# Redesigning a nanobody against a bacterial thioredoxin domain-containing protein

The target is a bacterial thioredoxin domain-containing protein: MNAPYETAQPSRAELDALRGPTLVEFGTNWCGICKAAQPLIGEALAEAPTLRHLKVEDGSGRPLGRSFGVKLWPTLIFLRDGREIARLVRPDSAAAIRDQLAQLGGGAA

The starting nanobody, numbered sequentially along its chain, is: QLQLVESGGGLVQAGGSMRLSCAASRNIIDYVMGWHRQAPGKQRELVAKIYRTETEYADSVKGRFTISRDNTKNTVYLQMNSLKVEDTAVYYCAANPPDYADAYWGQGTQVTVSS

Computed backbone of the complex, before any changes:
Amino acid sequence: MNAPYETAQPSRAELDALRGPTLVEFGTNWCGICKAAQPLIGEALAEAPTLRHLKVEDGSGRPLGRSFGVKLWPTLIFLRDGREIARLVRPDSAAAIRDQLAQLGGGAA
Amino acid sequence: QLQLVESGGGLVQAGGSMRLSCAASRNIIDYVMGWHRQAPGKQRELVAKIYRTETEYADSVKGRFTISRDNTKNTVYLQMNSLKVEDTAVYYCAANPPDYADAYWGQGTQVTVSS
């Protein structure tokens, strides 16, 4: 149903140069907690269909996840103009994700 | 807590075969087990990984290398066939739970492929 985590990944410099909102989701296709979170993530993202959403496989020896200090999967990192404004580790509700998406698009600062 | 010890490395001629072993200090059934390698002056790279019955390989080794595991011996193997000089590297065993990014690493075993 949901797209798999990709082994191909952008460099950190490429992410840092992105404009606008981006969600980077780190996890693995073999991770049970990641699989359980997919319906929640999908529900939240259905309300933001144009959001850039990158699903990146993480693991030992994977530089992008290491550069963000990712430890637990799944981890959602919310970027605005290449800057991390928030992250959720192992989200357990679509509402928590939607709240961060609202902040990502709101730009109150 | 999880200790990994690699063995089986050494010198081999190009075209030859070699089998690496990684012995774990405890049960590995729920771990993603992997082999990585680092050639001089290069970044450490994934070679192969296995979780339960599922495997994944780097493109550079597909068809030549096979990862396998024996859960009763807490051991993971890397069978390396059709070795090339560019396979020369220190090979490291790694283990992590499937929902964790941090891994346990072994100390490495040298593989040298001569032409």
């Amino acid at each position: 149903m949901n797209a798999p985590y990709e082994t191909a990944q952008p460099s950190r410099a490429e992410l840092d140069a992105l404009r606008g909102p981006t969600l980077v989701e780190f996890g693995t296709n073999w991770c049970g907690i990641c699989k359980a979170a997919q319906p929640l993530i999908g529900e939240a993202l259905a309300e933001a269909p144009t959001l850039r959403h990158l699903k990146v496989e993480d693991g030992s020896g994977r530089p992008l996840g290491r550069s963000f200090g990712v430890k637990l999967w799944p981890t959602l990192i919310f970027l605005r103009d290449g800057r991390e404004i928030a992250r959720l580790v192992r989200p357990d509700s679509a509402a928590a994700i939607r709240d961060q998406l609202a902040q990502l698009g709101g730009g109150a600062a | 807590q999880l200790q990994l010890v690699e063995s089986g490395g050494g010198l081999v001629q190009a075209g030859g075969s070699m089998r690496l072993s990684c012995a774990a200090s405890r049960n590995i059934i729920d771990y993603v087990m992997g082999w990585h390698r680092q050639a001089p002056g290069k970044q450490r790279e994934l070679v192969a990984k296995i979780y339960r019955t599922e495997t994944e390989y780097a493109d550079s080794v597909k068809g030549r290398f096979t990862i396998s595991r024996d859960n009763t011996k807490n051991t993971v193997y890397l069978q390396m066939n059709s070795l090339k000089v560019e396979d020369t590297a220190v090979y490291y065993c790694a283990a992590n739970p499937p929902d964790y990014a941090d891994a346990y690493w072994g100390q490495g075993t040298q593989v040298t492929v001569s032409s």

Every structure described here, and every gain, loss or tie in binding, is computed rather than measured.

## Round 1: P98Y

Computationally, the binder carrying P98Y binds less favorably than the starting design. In the binder's CDR3 loop, P98 makes a backbone hydrogen bond to target T28. Tyrosine replaces a compact, rigid residue with a bulky aromatic one, and the variant cannot be placed reliably on the target. The ring may be too large for this spot. Proline stays.

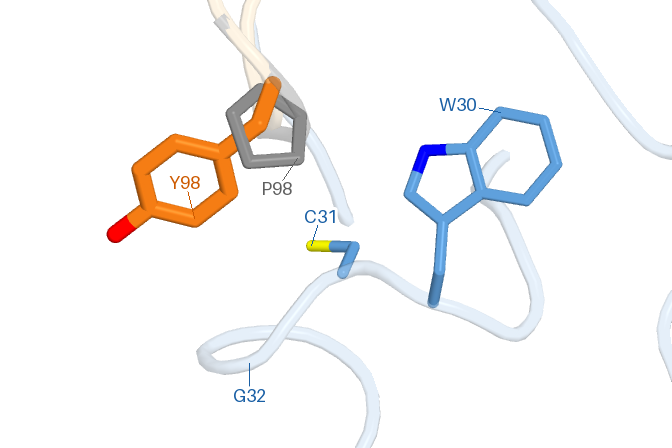
Binder substitution P98Y, with the old side chain in gray, the new one in orange, and target W30, C31 and G32 in blue. The close-ups each come from a single predicted structure, whose polar contacts are dashed; the discussion ignores those that don't recur across predictions.

## Round 2: A101V

The predicted verdict on A101V is reduced binding, so the starting design stands. A101 in CDR3 forms a backbone-to-backbone hydrogen bond with target K71 and rests against K71 and W73. Such a bond requires the chains to approach closely, and branched valine may hold them apart. This is an inference, since the variant has no dependable bound structure.

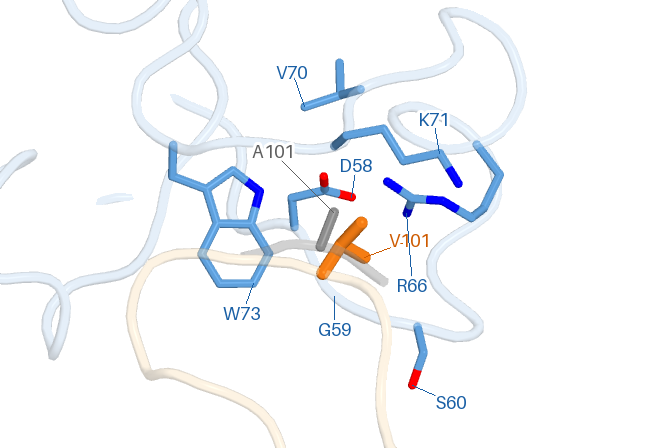
Binder substitution A101V, with target residues including S60, V70, K71 and W73.

## Round 3: V32G, E54A and P98Y

Let's talk about V32G, E54A and P98Y. Together they hurt predicted binding and are dropped. V32 in CDR1 and E54 in CDR2 both lie against target W30, and E54 also hydrogen-bonds to it. Glycine and alanine cut back those side chains, while P98Y is already unfavorable alone. The new contacts are uncertain, and the loss cannot be divided among the substitutions.

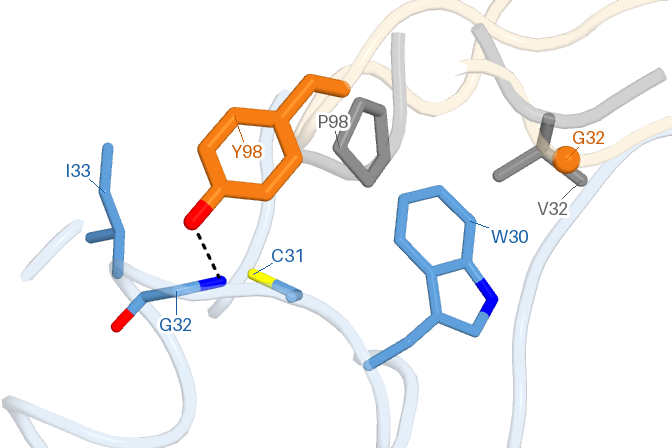
Binder substitutions P98Y and V32G, with target W30, C31, G32 and I33.

## Round 4: V32A

In the calculation, the V32A binder compares unfavorably with the starting design, and valine is retained. Its branched side chain meets the broad indole ring of target W30. No trustworthy placement emerges with alanine, which plausibly is too short to cover the same hydrophobic surface.

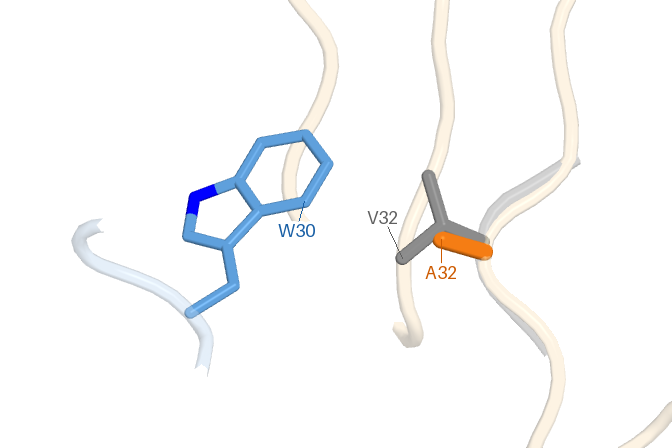
Binder substitution V32A beside target W30, with the variant overlaid on the earlier design's pose.

## Round 5: E54S

The computed verdict on E54S is weaker binding, leaving the starting design in place. Binder E54 both touches target W30 and hydrogen-bonds to it. Serine can also form hydrogen bonds, but it is uncharged and much shorter. Lost reach is a reasonable explanation, although the variant's position on the target is too uncertain to confirm it.

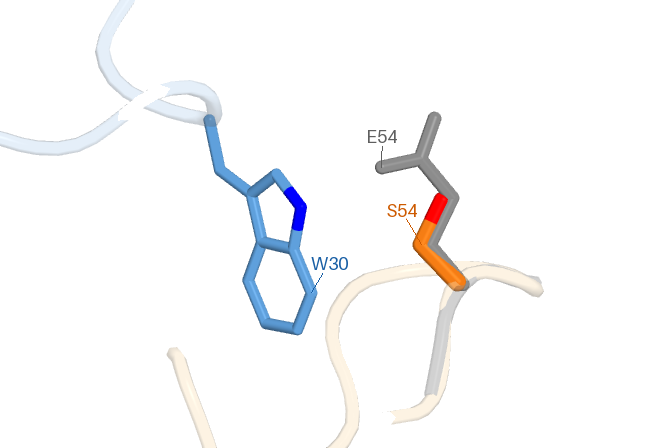
Binder substitution E54S near target W30, superimposed on the earlier design's pose.

## Round 6: P98V

Let's talk about P98V. It is predicted to help binding, and the variant becomes the best design so far. Proline's backbone hydrogen bond to target T28 gives way to valine packing against target W30. A small branched hydrocarbon suits an indole surface and may fit where tyrosine does not. Giving up a hydrogen bond can apparently be worthwhile when useful packing replaces it.

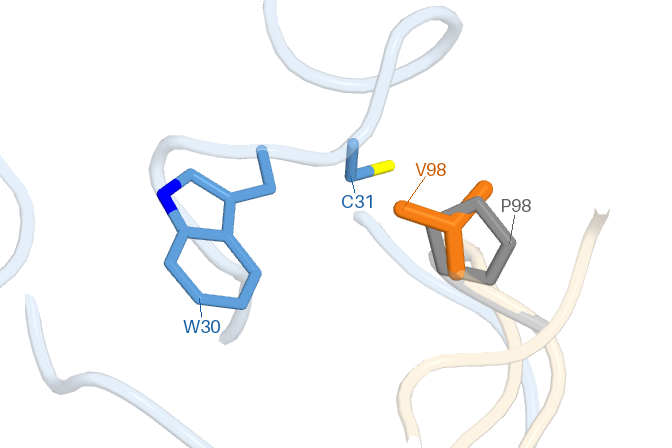
Binder substitution P98V, with target W30 and C31.

## Round 7: Y51F, T55V and Y100I

Computationally, the binder carrying Y51F, T55V and Y100I binds more favorably than the best design so far, and all three substitutions join P98V. In CDR2, F51 keeps tyrosine's contact with target W30, while V55, like the threonine before it, only grazes that residue. In CDR3, Y100 lies against target K71 and L72, whereas I100 retains just L72.

Each substitution removes a hydroxyl group, which may reduce the cost of shedding water on binding. None is tested alone, so the credit belongs to the set.

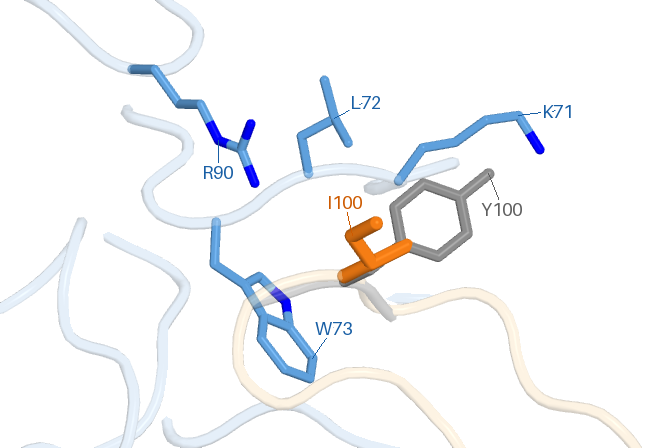
Binder substitution Y100I, with target K71, L72, W73 and R90.

## Round 8: D99F

The predicted verdict on D99F is greatly reduced binding, and it is rejected. D99 in CDR3 touches target I33, pairs its backbone with that of target W73, and holds target R90 through both a backbone hydrogen bond and a salt bridge. Phenylalanine offers arginine no negative charge, and its bulk may disturb the backbone pairing. The variant yields no reliable complex.

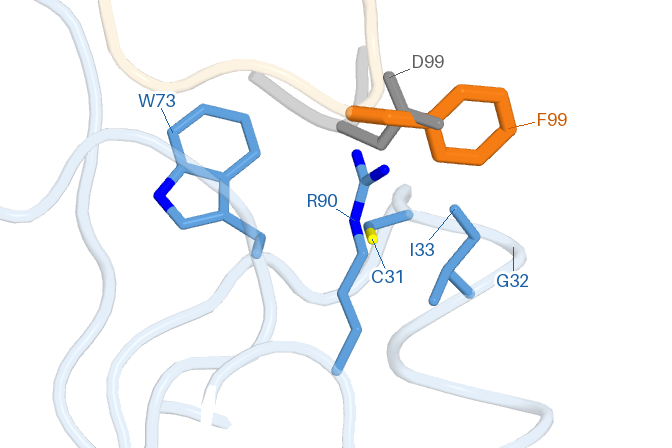
Binder substitution D99F, with target residues including I33, W73 and R90.

## Round 9: F51I, E56Y and I100Y

Let's talk about F51I, E56Y and I100Y. The combination badly hurts modelled binding and is discarded. Beforehand, binder F51 and E56 sit against target W30, and I100 against target L72. E56 is also near target E57, so removing its like charge could ease repulsion. However, the set also takes an aromatic ring from position 51 and adds bulk at 56 and 100. With the new arrangement unresolved, no single cause can be identified.

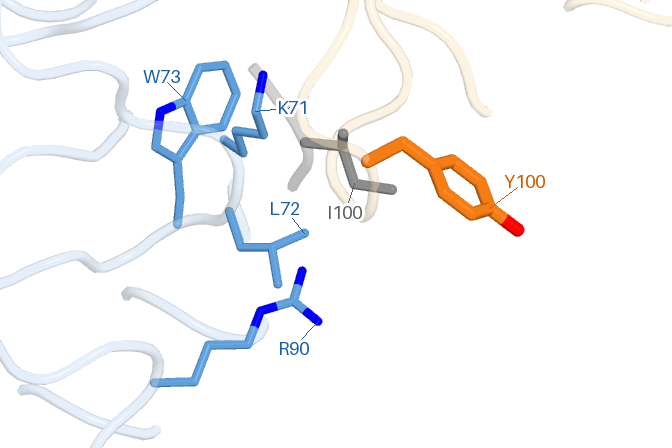
Binder substitution I100Y, overlaid on the earlier design's pose, with target K71, L72, W73 and R90.

## Round 10: I100R

The binder carrying I100R is computed to bind more favorably and becomes the best design so far. Arginine keeps isoleucine's contact with target L72, a reminder that its long hydrocarbon stem can pack against a nonpolar neighbor.

Contacts also shift elsewhere. Binder N96 gains a hydrogen bond to target S60, binder H36 loses its own to S60, and binder D102 loses a salt bridge with target K71. The benefit may come from the loop settling differently, as the contact at position 100 does not explain it.

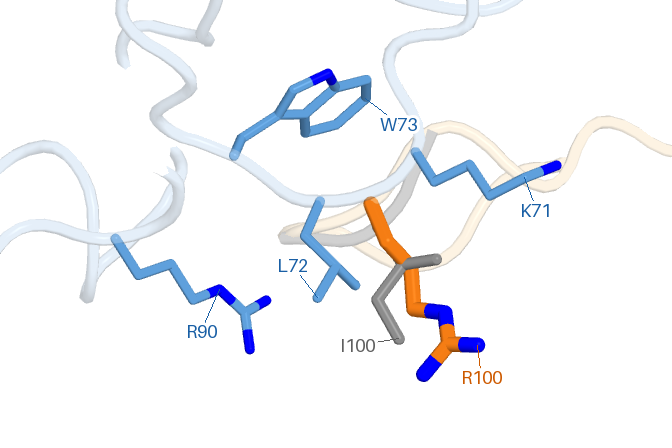
Binder substitution I100R, with target K71, L72, W73 and R90.

## Round 11: V98P, D99N and A103D

The verdict on V98P, D99N and A103D is lower predicted affinity, so none is kept. Binder P98 regains the backbone hydrogen bond to target T28 but gives up the packing on W30. N99 preserves aspartate's packing and backbone bonds, yet loses the salt bridge to target R90. D103 keeps alanine's contact with target S60, adding a hydrogen bond to it and a salt bridge to target R66.

The new polar contacts seem not to make up for what is lost, though the separate effects are unknown.

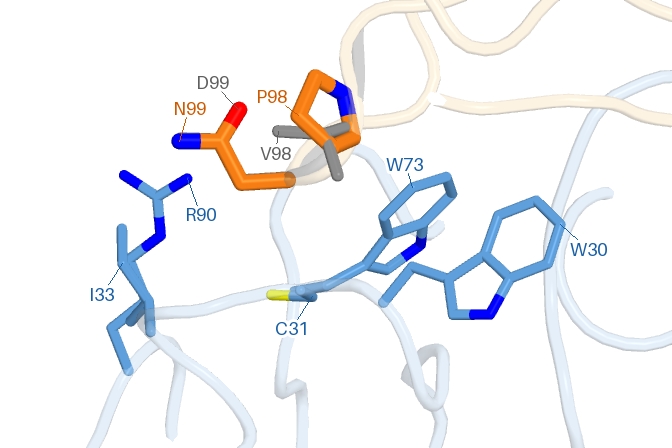
Binder substitutions D99N and V98P, with target W30, C31, I33, W73 and R90.

## Round 12: R100F

Let's talk about R100F. It sharply weakens predicted binding, and arginine stays. Binder R100 leans on target L72, which would seem a natural partner for phenylalanine, but the variant finds no convincing placement. A rigid, uncharged ring may not support the loop arrangement that arginine allows.

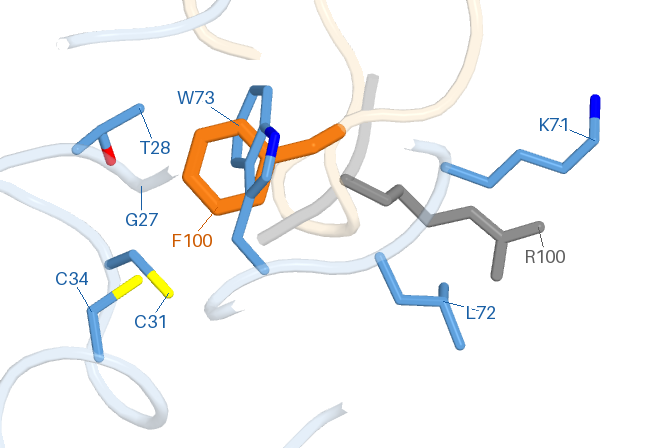
Binder substitution R100F, superimposed on the earlier design's pose, with target residues including K71, L72 and W73.

## Round 13: I50V

Computationally, the binder carrying I50V binds comparably to the best design so far, which keeps its isoleucine. Either residue at this CDR2 position only brushes target W30. Trimming one carbon from a branched hydrophobic side chain probably matters little when the contact is so marginal.

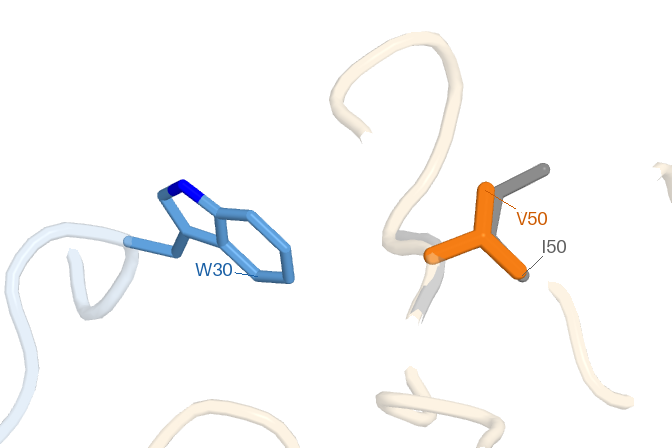
Binder substitution I50V, with target W30.

## Round 14: D99L

The computed verdict on D99L is much weaker binding, so aspartate remains. Leucine branches at the same point as aspartate but is nonpolar and cannot form the salt bridge with target R90. Its actual contacts cannot be established. Phenylalanine, leucine and, within a combination, asparagine all accompany losses here, suggesting that the negative charge matters.

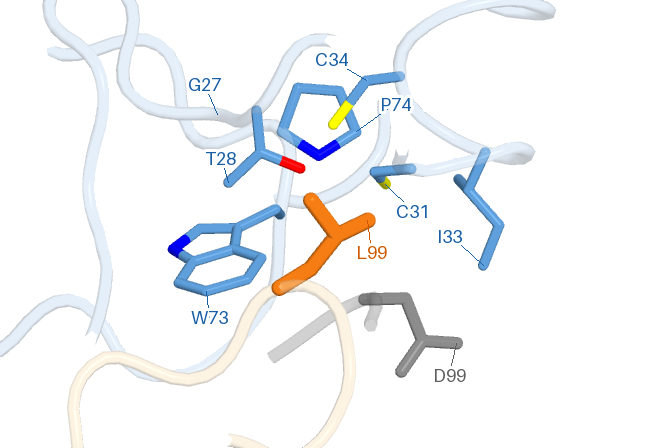
Binder substitution D99L, overlaid on the earlier design's pose, with target residues including C31, I33 and W73.

## Round 15: N96P

Let's talk about N96P. It is predicted to hurt binding severely and is set aside. N96 in CDR3 supplies the hydrogen bond to target S60 that appears with I100R. Proline has neither a polar side chain nor a backbone NH, and it restricts how the loop bends. No credible complex emerges, so either the missing bond or a distorted loop could be responsible.

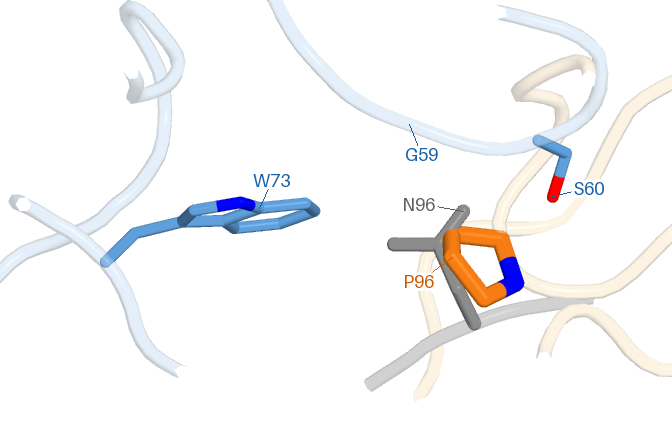
Binder substitution N96P, placed on the earlier design's pose, with target G59, S60 and W73.

## Round 16: I50Y, A95S and D99F

In the calculation, the binder carrying I50Y, A95S and D99F binds far less favorably than the best design so far and is not kept. Binder I50 and A95 make only glancing contact with target W30 and S60, respectively, while D99 pairs with target R90. The variant's contacts are undetermined. D99F causes a large loss alone in round 8 and could account for this one, which leaves little to learn about its companions.

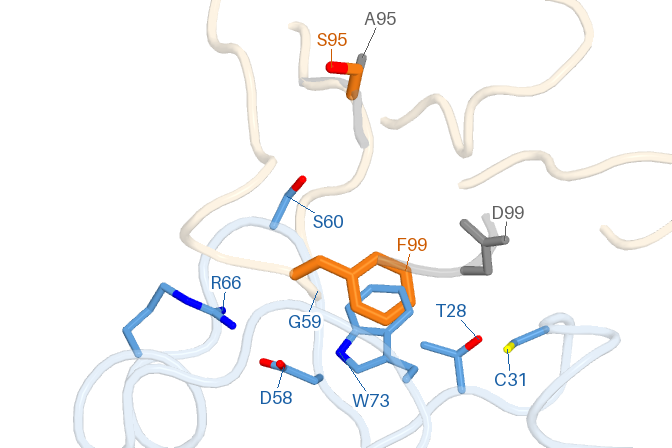
Binder substitutions D99F and A95S, overlaid on the earlier design's pose, with target residues including T28, S60 and W73.

## Round 17: V32L, K49L and V55E

The verdict on V32L, K49L and V55E is a steep fall in predicted binding, and all are dropped. Binder V32 and K49 press against target W30, which V55 only skims, and K49 forms a salt bridge with target E57. L49 cannot make that bridge, L32 may crowd the tryptophan, and E55 adds negative charge between binder E54 and E56. Without a dependable bound structure, any of these could contribute.

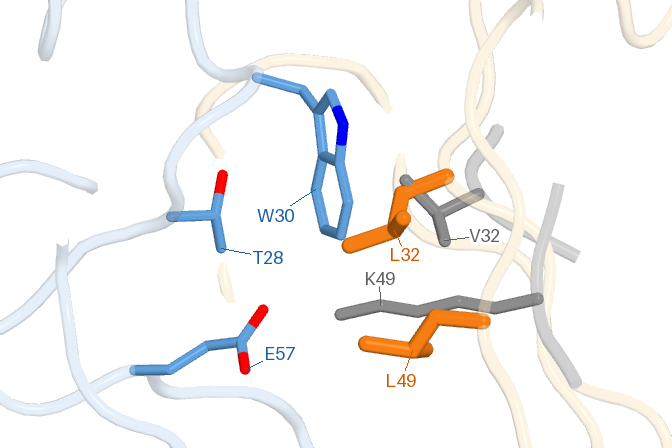
Binder substitutions K49L and V32L, with target T28, W30 and E57.

## Round 18: R100L

Let's talk about R100L. It greatly hurts modelled binding, so arginine is retained. Leucine could in principle take over the contact with target L72, but how the variant sits is unclear. Alongside the results for isoleucine and phenylalanine, this suggests that hydrophobic packing is only part of arginine's contribution. The contacts do not explain why leucine fares so poorly when isoleucine is tolerated in round 7.

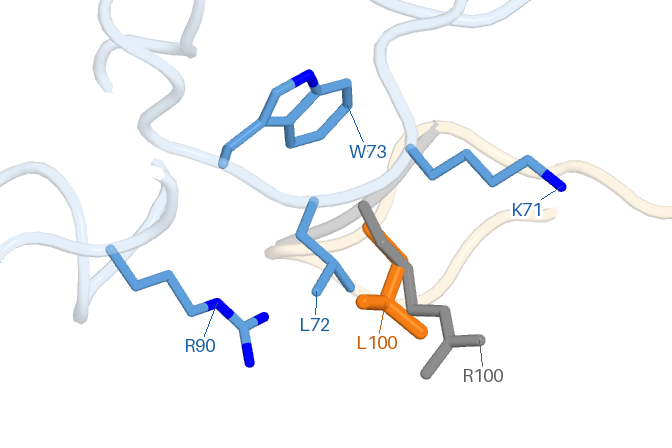
Binder substitution R100L, with target K71, L72, W73 and R90.

## Round 19: E54S

Computationally, the binder carrying E54S binds less favorably than the best design so far, echoing round 5, and glutamate stays. In this background, binder E54 touches target W30 without hydrogen-bonding to it, and S54 touches it too. A lost hydrogen bond therefore cannot explain both rounds. Glutamate's length or charge may matter, but the contacts leave this open.

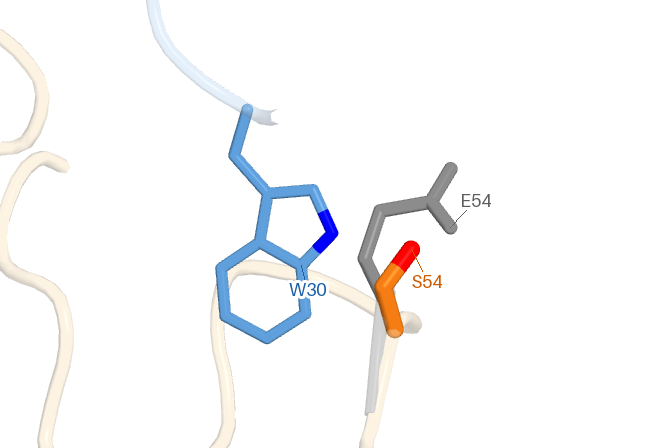
Binder substitution E54S, with target W30.

## The resulting design

The best design overall comes from round 10 and differs from the start by Y51F, T55V, P98V and Y100R. Its predicted binding is far better than that of the starting nanobody, and its interface is modelled with moderate confidence.

Its sequence is: QLQLVESGGGLVQAGGSMRLSCAASRNIIDYVMGWHRQAPGKQRELVAKIFRTEVEYADSVKGRFTISRDNTKNTVYLQMNSLKVEDTAVYYCAANPVDRADAYWGQGTQVTVSS

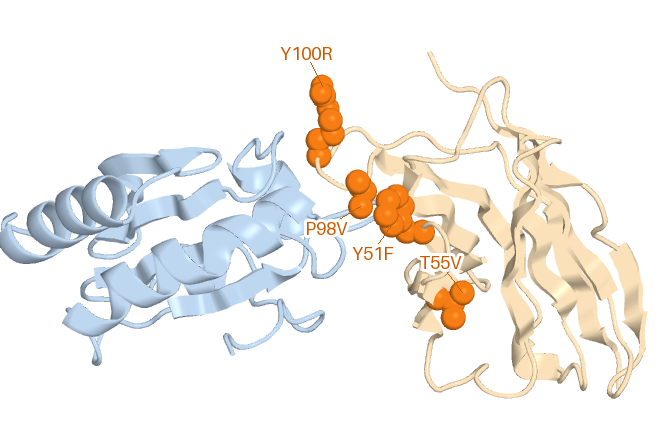
The whole final complex, with the target in pale blue, the binder in pale orange, and the side chains that differ from the start as orange spheres.

## What this target wants from a binder

The predictions favor a binder that surrounds target W30, here with V32, K49, F51, E54, E56 and V98. Valine is preferred to alanine at position 32, and to proline or tyrosine at 98, while glutamate is preferred to serine at 54. An aromatic ring at 51 and a lysine at 49, paired with target E57, also appear worth keeping, though that evidence comes from combined substitutions.

In CDR3, the predictions favor aspartate at 99 for its salt bridge to target R90, and a small alanine at 101, where the backbone meets target K71. Arginine is the preferred residue among those tried at 100, against target L72. Polar N96 hydrogen-bonds to target S60, which binder H36, A103 and W105 also contact.

The changes to avoid, judging by the largest predicted losses from single substitutions, are hydrophobic replacements for D99, phenylalanine or leucine at 100, and proline at 96.